# Editing a nanobody against a Nocardiaceae carrier domain

The target is a carrier domain-containing protein from the bacterial family Nocardiaceae. The site is mostly helical, with small alanines and larger leucines lying among polar and charged side chains.

Target sequence: MTASNRSSSSPGQSRTQTHSRVQPTDHSDGEQRNMSKQRMATTITSFWERALGEENLTLDDNFFDLGGDSLTAAKILALIQREYGLQAELHLIFNNPTIEEFVEAVDEELAGVAPRGEDA

The binder is a 117-residue nanobody, numbered sequentially along its chain rather than by an antibody scheme.

Starting sequence: EVQLVESGGGLVQPGGSLTLSCAASGFTISDYDMAWYRQAPGKKRELVAYINTGNIAIYMKSVKGRFTISRDNAKNSVYLQMNSLRAEDTAVYYCAADDEPRGRYYWGQGTLVTVSS

Computed backbone of the complex, before any changes:
Amino acid sequence: MTASNRSSSSPGQSRTQTHSRVQPTDHSDGEQRNMSKQRMATTITSFWERALGEENLTLDDNFFDLGGDSLTAAKILALIQREYGLQAELHLIFNNPTIEEFVEAVDEELAGVAPRGEDA
Amino acid sequence: EVQLVESGGGLVQPGGSLTLSCAASGFTISDYDMAWYRQAPGKKRELVAYINTGNIAIYMKSVKGRFTISRDNAKNSVYLQMNSLRAEDTAVYYCAADDEPRGRYYWGQGTLVTVSS
């Protein structure tokens, strides 16, 4: 039995099945992309915290100021590859050493890998 | 008690191949990120390849495309397949396990790879 009561999709409250199973896609592409990027920033910050042994990092924290090296970079990139499928080189983090810069660089790489092809 | 034992080093011609093995004892590698490092004479020890518990591998630029790291959890072992070897790959190669909860690495004793024409 699960002793702990996790309140994710609890049967009583979060039952919005009546009208939300088929969600209209009212969101603009820009808005969906911004929300996805916010989620990416949160996720990537947690990867940095794990790899560097830090807590409560912010978007302007710098990889090298935090003691980052090739090993911690490799750890972060492996987490990126697992989460997003991106096979990035270590220079992606070395050339974009703040969390904000790195998130933007990852987002740009994923957009270039995405099947948008016509936009050459 | 915890041990990493590298093997498979030796003398090889440029362009040749070697497979390094790292047998772990005293812990289960499936719970650990693993890496290969190397140290050439007079040089700093440098990361060569890293593999996490989910089998995602990351390589230094100088070896990407030529070297492959892999793990075999059933044999409690990590491997480094080295192809297209160059003189610059001459080094002592070390296996390492990342003990993240303690903030340290376990290291093997190393195996020498010499690439010489």

In the starting model, the nanobody's CDR2 loop laid Y50, N52, I56 and I58 against the target's helical stretch from L71 to Q81. In CDR3, D98 formed a salt bridge with target K75, and Y105 rested on target L71. From the framework, L47 met target S70, M60 met target L90, and K64 paired with target E89.

All structures and binding outcomes here are computational predictions, and none has been measured. Each variant was made from, and compared with, the best design so far, called the template.

## I58L

Changing CDR2 residue I58 to leucine was predicted to make the nanobody bind much more weakly. The isoleucine had nestled against target A74, L77 and A78, while the variant could not be placed reliably. The two side chains have the same size but branch at different carbons, which suggests that shape mattered on this patch.

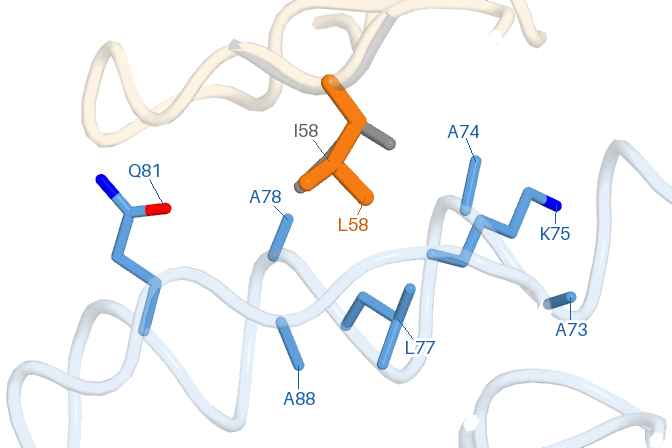
I58L laid onto the template's pose near target A74, L77 and A78, with the old side chain gray, the new one orange and target residues blue. The close-ups each come from a single predicted structure, whose polar contacts are dashed; the description keeps to bonds found in a majority of the models.

## Y50G

The predicted effect of Y50G, also in CDR2, was strongly negative. The tyrosine had spread across target L71, A74, K75 and A78. Glycine has no side chain to cover that surface, and the lost packing may be why no convincing binding arrangement emerged.

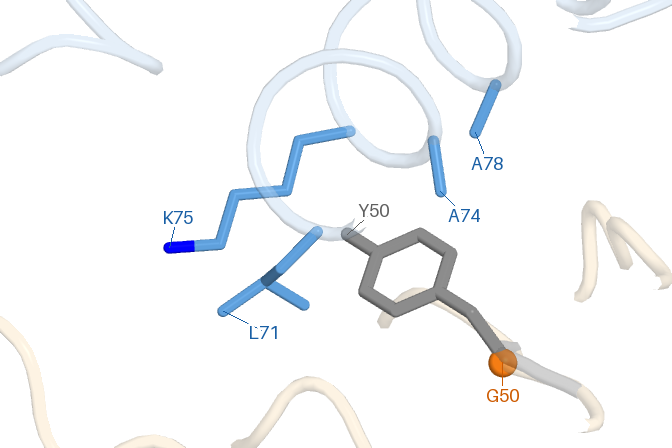
Y50G superimposed on the template's pose, with target L71, A74, K75 and A78.

## Y50N

With Y50N, the nanobody was expected to be a much weaker binder. Its position on the target became uncertain. Asparagine is short and polar, probably a poor substitute for a broad ring lying on target L71, A74, A78 and the long side chain of K75.

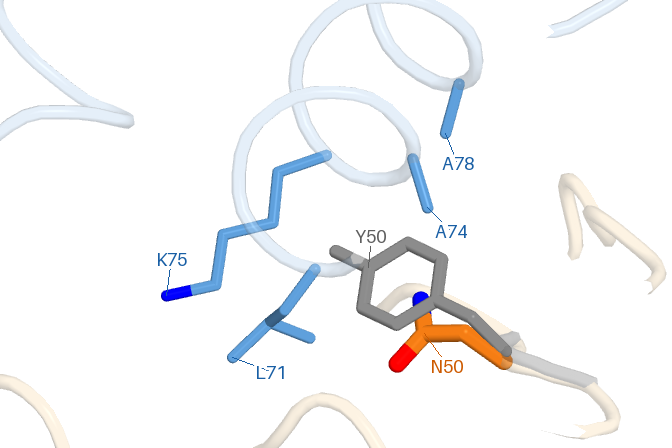
Y50N laid onto the template's pose beside target L71, A74, K75 and A78.

## E100Y

In CDR3, E100Y had a negative predicted effect. The glutamate had only grazed target R50, and the tyrosine variant gave no dependable pose. Opposite charges attract even without close contact, so removing an acid near that arginine may have cost some attraction.

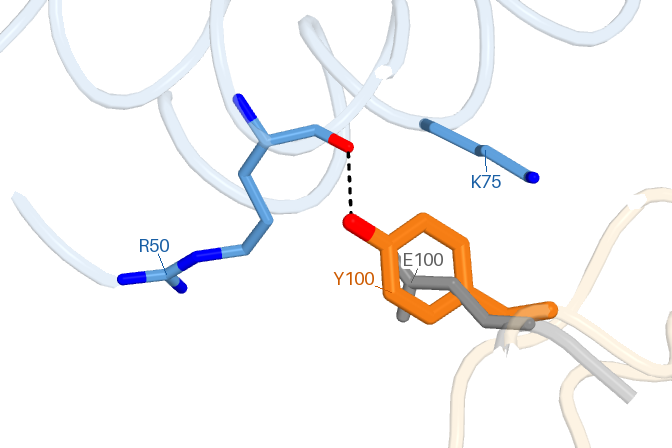
E100Y with target R50 and K75.

## I56A

The CDR2 variant I56A was predicted to bind far more weakly. Isoleucine had reached target A78 and Q81, whereas with alanine the complex could not be modelled with confidence. A lone methyl group was probably too short to fill the space against the helix.

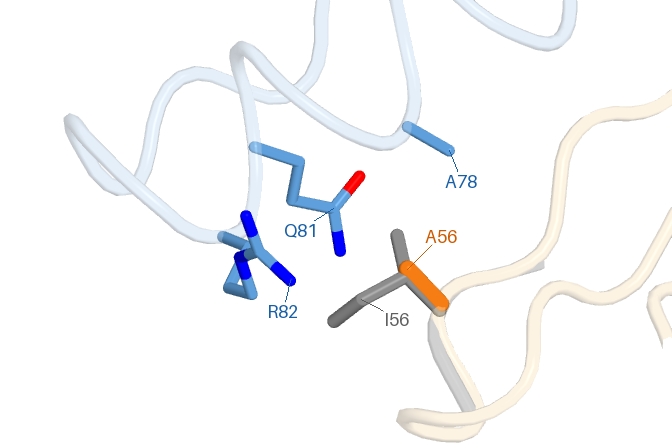
I56A overlaid on the template's pose near target A78, Q81 and R82.

## I58D

For I58D, the predicted effect was large and negative. The edit put a charge where isoleucine had met the nonpolar target residues A74, L77 and A78, and no reliable pose remained. Burying a carboxylate without a partner is costly, which would fit this result.

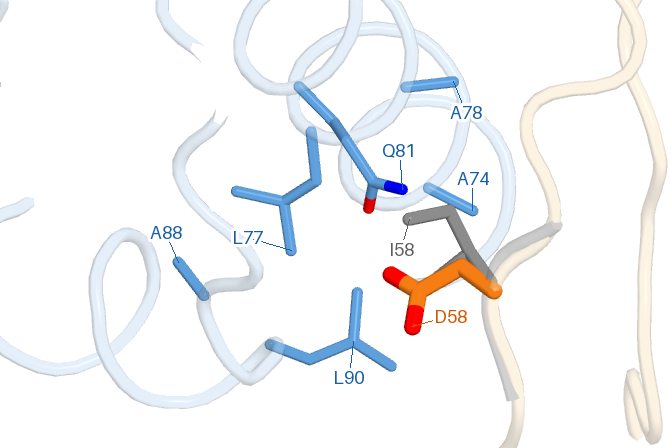
I58D laid onto the template's pose, with target A74, L77, A78 and L90.

## Y50F

Y50F was predicted to bind more tightly and became the template. Phenylalanine kept the ring's packing on target L71, A74 and K75, although the contact with A78 dropped away. Only a hydroxyl separates the two residues, so that polar group may have been poorly accommodated on this largely nonpolar surface.

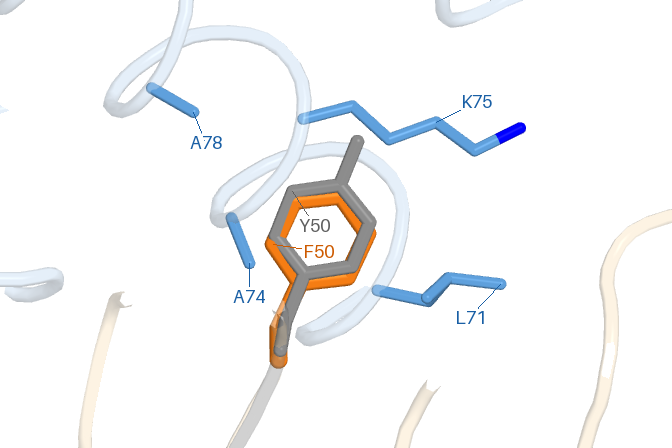
Y50F against target L71, A74, K75 and A78.

## I58L alongside F50

Made on the template carrying F50, I58L was expected to give a far weaker binder. Here the isoleucine touched target L90 as well as A74, L77 and A78, and leucine again left the placement unresolved. The same result in both backgrounds strengthened the case for a shape preference.

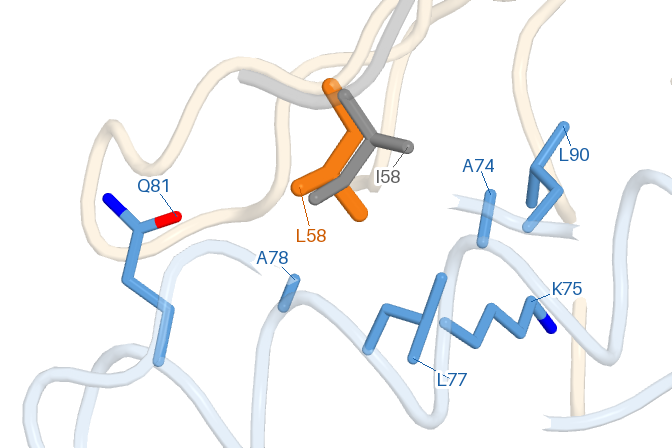
I58L superimposed on the F50 template's pose near target A74, L77, A78 and L90.

## I56V

Shortening the side chain with I56V was predicted to weaken binding. Isoleucine had contacted target A78, Q81 and R82 in this template. Valine kept A78 and Q81 but lost R82, and the nanobody shifted on the target. Together with the alanine variant, this suggested that position 56 benefited from reach along the helix.

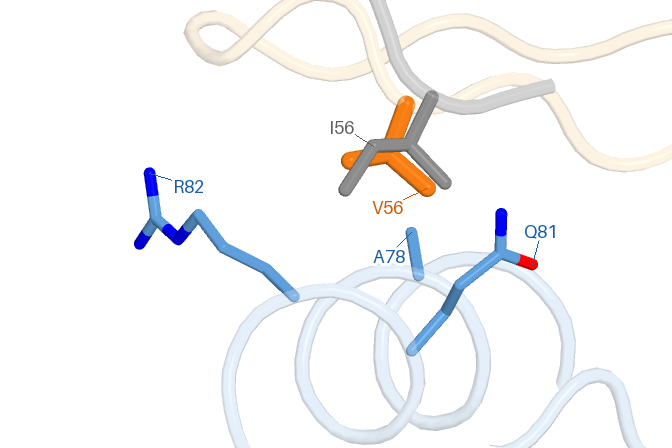
I56V beside target A78, Q81 and R82.

## F50L

F50L had a strongly negative predicted effect. The ring that had covered target L71, A74 and K75 was gone, and the variant had no trustworthy pose. Leucine is also hydrophobic, so the likely shortfall was its smaller, branched shape in place of a flat aromatic face.

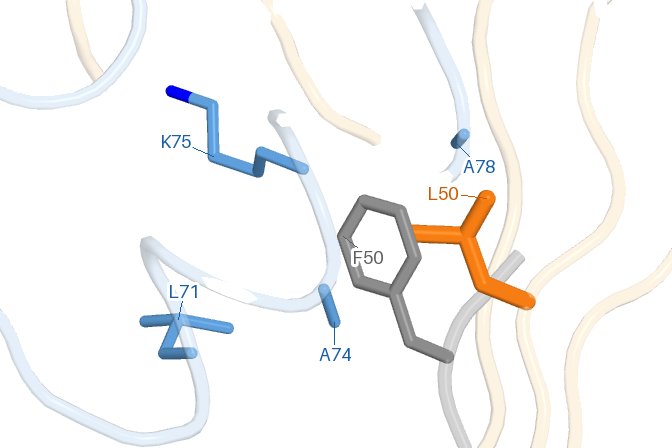
F50L with target L71, A74, K75 and A78.

## Y105E

The CDR3 edit Y105E was expected to make a stronger binder, and it joined Y50F in the template. Tyrosine had leaned on target L71, yet glutamate made no persistent contact with the target, so the contacts do not explain the gain. Longer-range attraction to target K75 is one untested possibility.

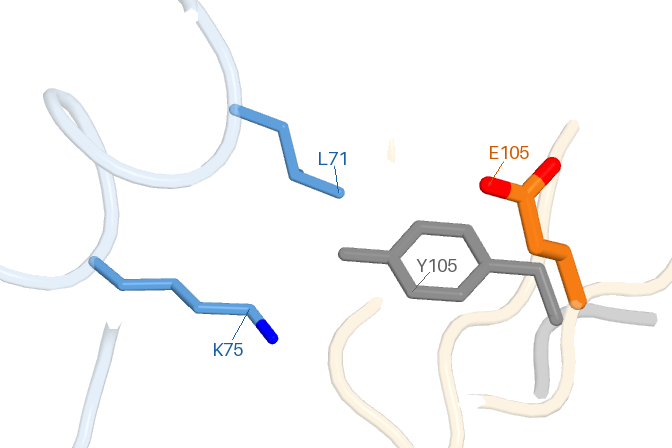
Y105E near target L71 and K75.

## D33I

In CDR1, D33I was predicted to make binding much weaker. The aspartate had only brushed target K75, but with isoleucine the nanobody could not be positioned with any certainty. So light a contact hardly accounts for the size of the loss. The acid may have complemented the lysine's charge or supported the nanobody's own loops.

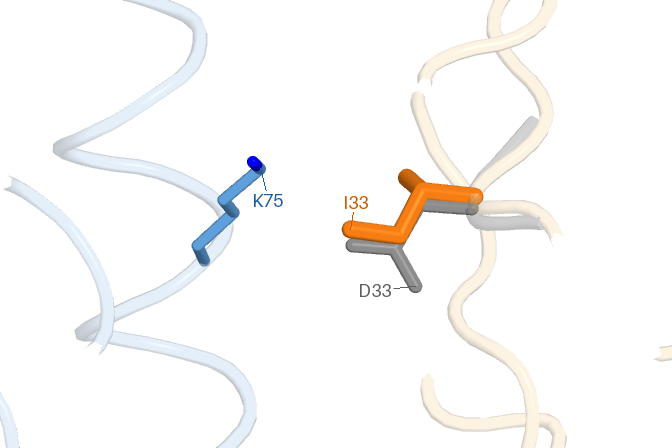
D33I laid onto the template's pose beside target K75.

## F50W

Enlarging the ring with F50W gave a variant predicted to bind far more weakly. Tryptophan kept target A74 and K75 and picked up A78, but lost L71. Elsewhere, nanobody K64 gained packing on target E89 and a hydrogen bond to the backbone of target Q87. These additions did not compensate, perhaps because the bulkier ring fitted poorly against the helix.

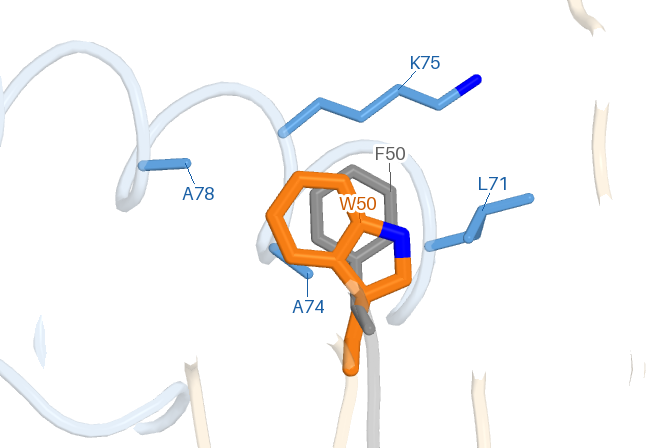
F50W against target L71, A74, K75 and A78.

## R104I

The predicted effect of R104I, in CDR3, was positive, and it was carried forward with Y50F and Y105E. Arginine had made no lasting target contact, whereas isoleucine settled against target L71. Nanobody E100 also gained a salt bridge with target R50, and nanobody K64 gained packing on target E89. The benefit could reflect the new hydrophobic contact, these changes elsewhere, or less positive charge facing the target's basic residues.

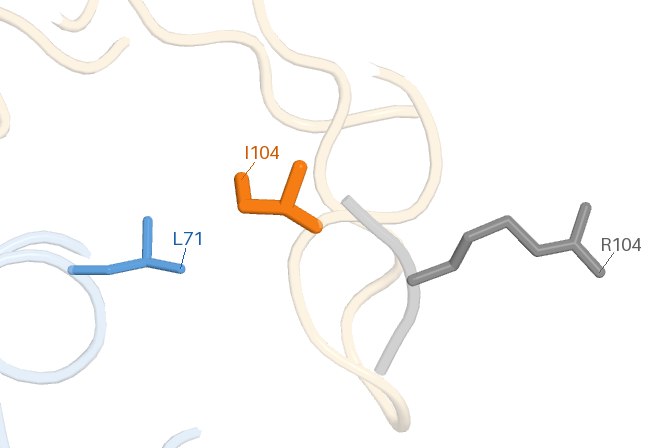
R104I beside target L71.

## E100D

E100D left predicted binding about the same, so the template kept glutamate. E100 had both lain against target R50 and formed a salt bridge with it. The shorter aspartate lost that packing but bridged to target R50 and K75, an apparently even trade that preserved the negative charge.

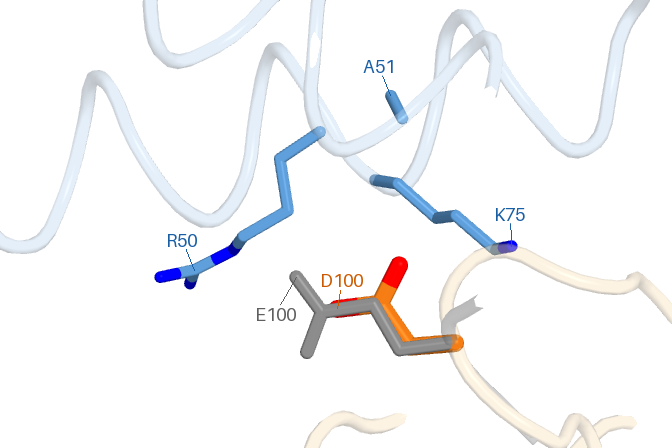
E100D with target R50, A51 and K75.

## N52W

Back in CDR2, N52W was expected to produce a much weaker binder. Asparagine had rested on target A78, and tryptophan extended that contact to L79 and R82. The wider footprint does not explain the loss, although a large ring might have disturbed the close fit of neighbouring CDR2 residues.

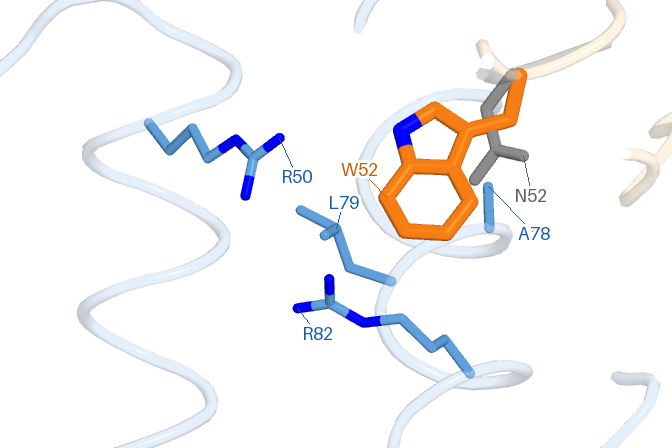
N52W near target R50, A78, L79 and R82.

## I104V

With I104V, the predicted effect was roughly neutral, and isoleucine stayed in the template. Valine only skimmed target L71, where isoleucine had packed against it. This hinted that the earlier gain at position 104 owed more to replacing arginine than to close packing on that leucine.

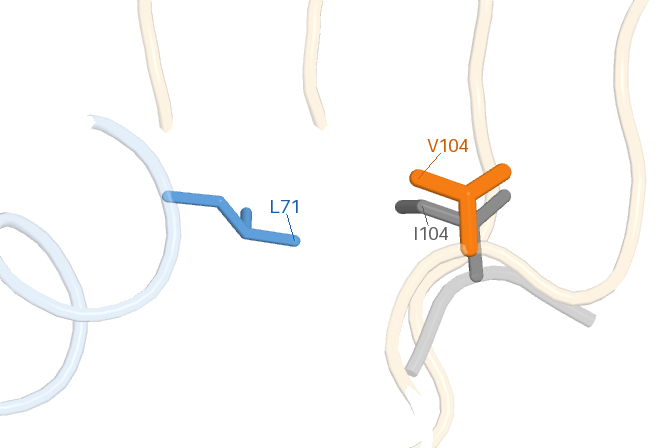
I104V beside target L71.

## The final design

The best design carried Y50F+R104I+Y105E and was predicted to bind much more tightly than the starting nanobody, with a confidently modelled interface.

Final sequence: EVQLVESGGGLVQPGGSLTLSCAASGFTISDYDMAWYRQAPGKKRELVAFINTGNIAIYMKSVKGRFTISRDNAKNSVYLQMNSLRAEDTAVYYCAADDEPRGIEYWGQGTLVTVSS

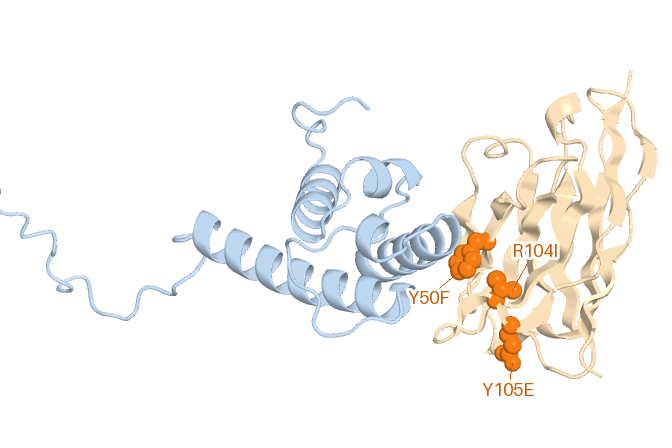
The whole final complex, with the target pale blue, the nanobody pale orange and the side chains changed by Y50F+R104I+Y105E as orange spheres.

## What this target wants from a binder

The predictions favored a closely fitted, mostly hydrophobic CDR2 over target L71, A74, L77 and A78. At nanobody position 50, phenylalanine did best and tyrosine came next, while glycine, asparagine, leucine and tryptophan were strongly disfavored. Isoleucine was preferred at 56, apparently for its reach, and at 58, apparently for its nonpolar, branched shape. At 52, asparagine fared far better than bulky tryptophan.

Around that core, the models favored complementary charges. Nanobody D98 paired with target K75 and nanobody K64 with target E89, though neither was edited, nor were the framework contacts L47 and M60. Either acid served at nanobody position 100, facing target R50. Isoleucine or valine suited position 104, and glutamate was preferred to tyrosine at 105 despite making no steady contact.

The edits to avoid, by these predictions, were those that shrank the CDR2 isoleucines, altered the branching or added charge at 58, replaced the six-membered ring at 50, put a bulky ring at 52, or traded nanobody D33 or E100 for a large uncharged residue.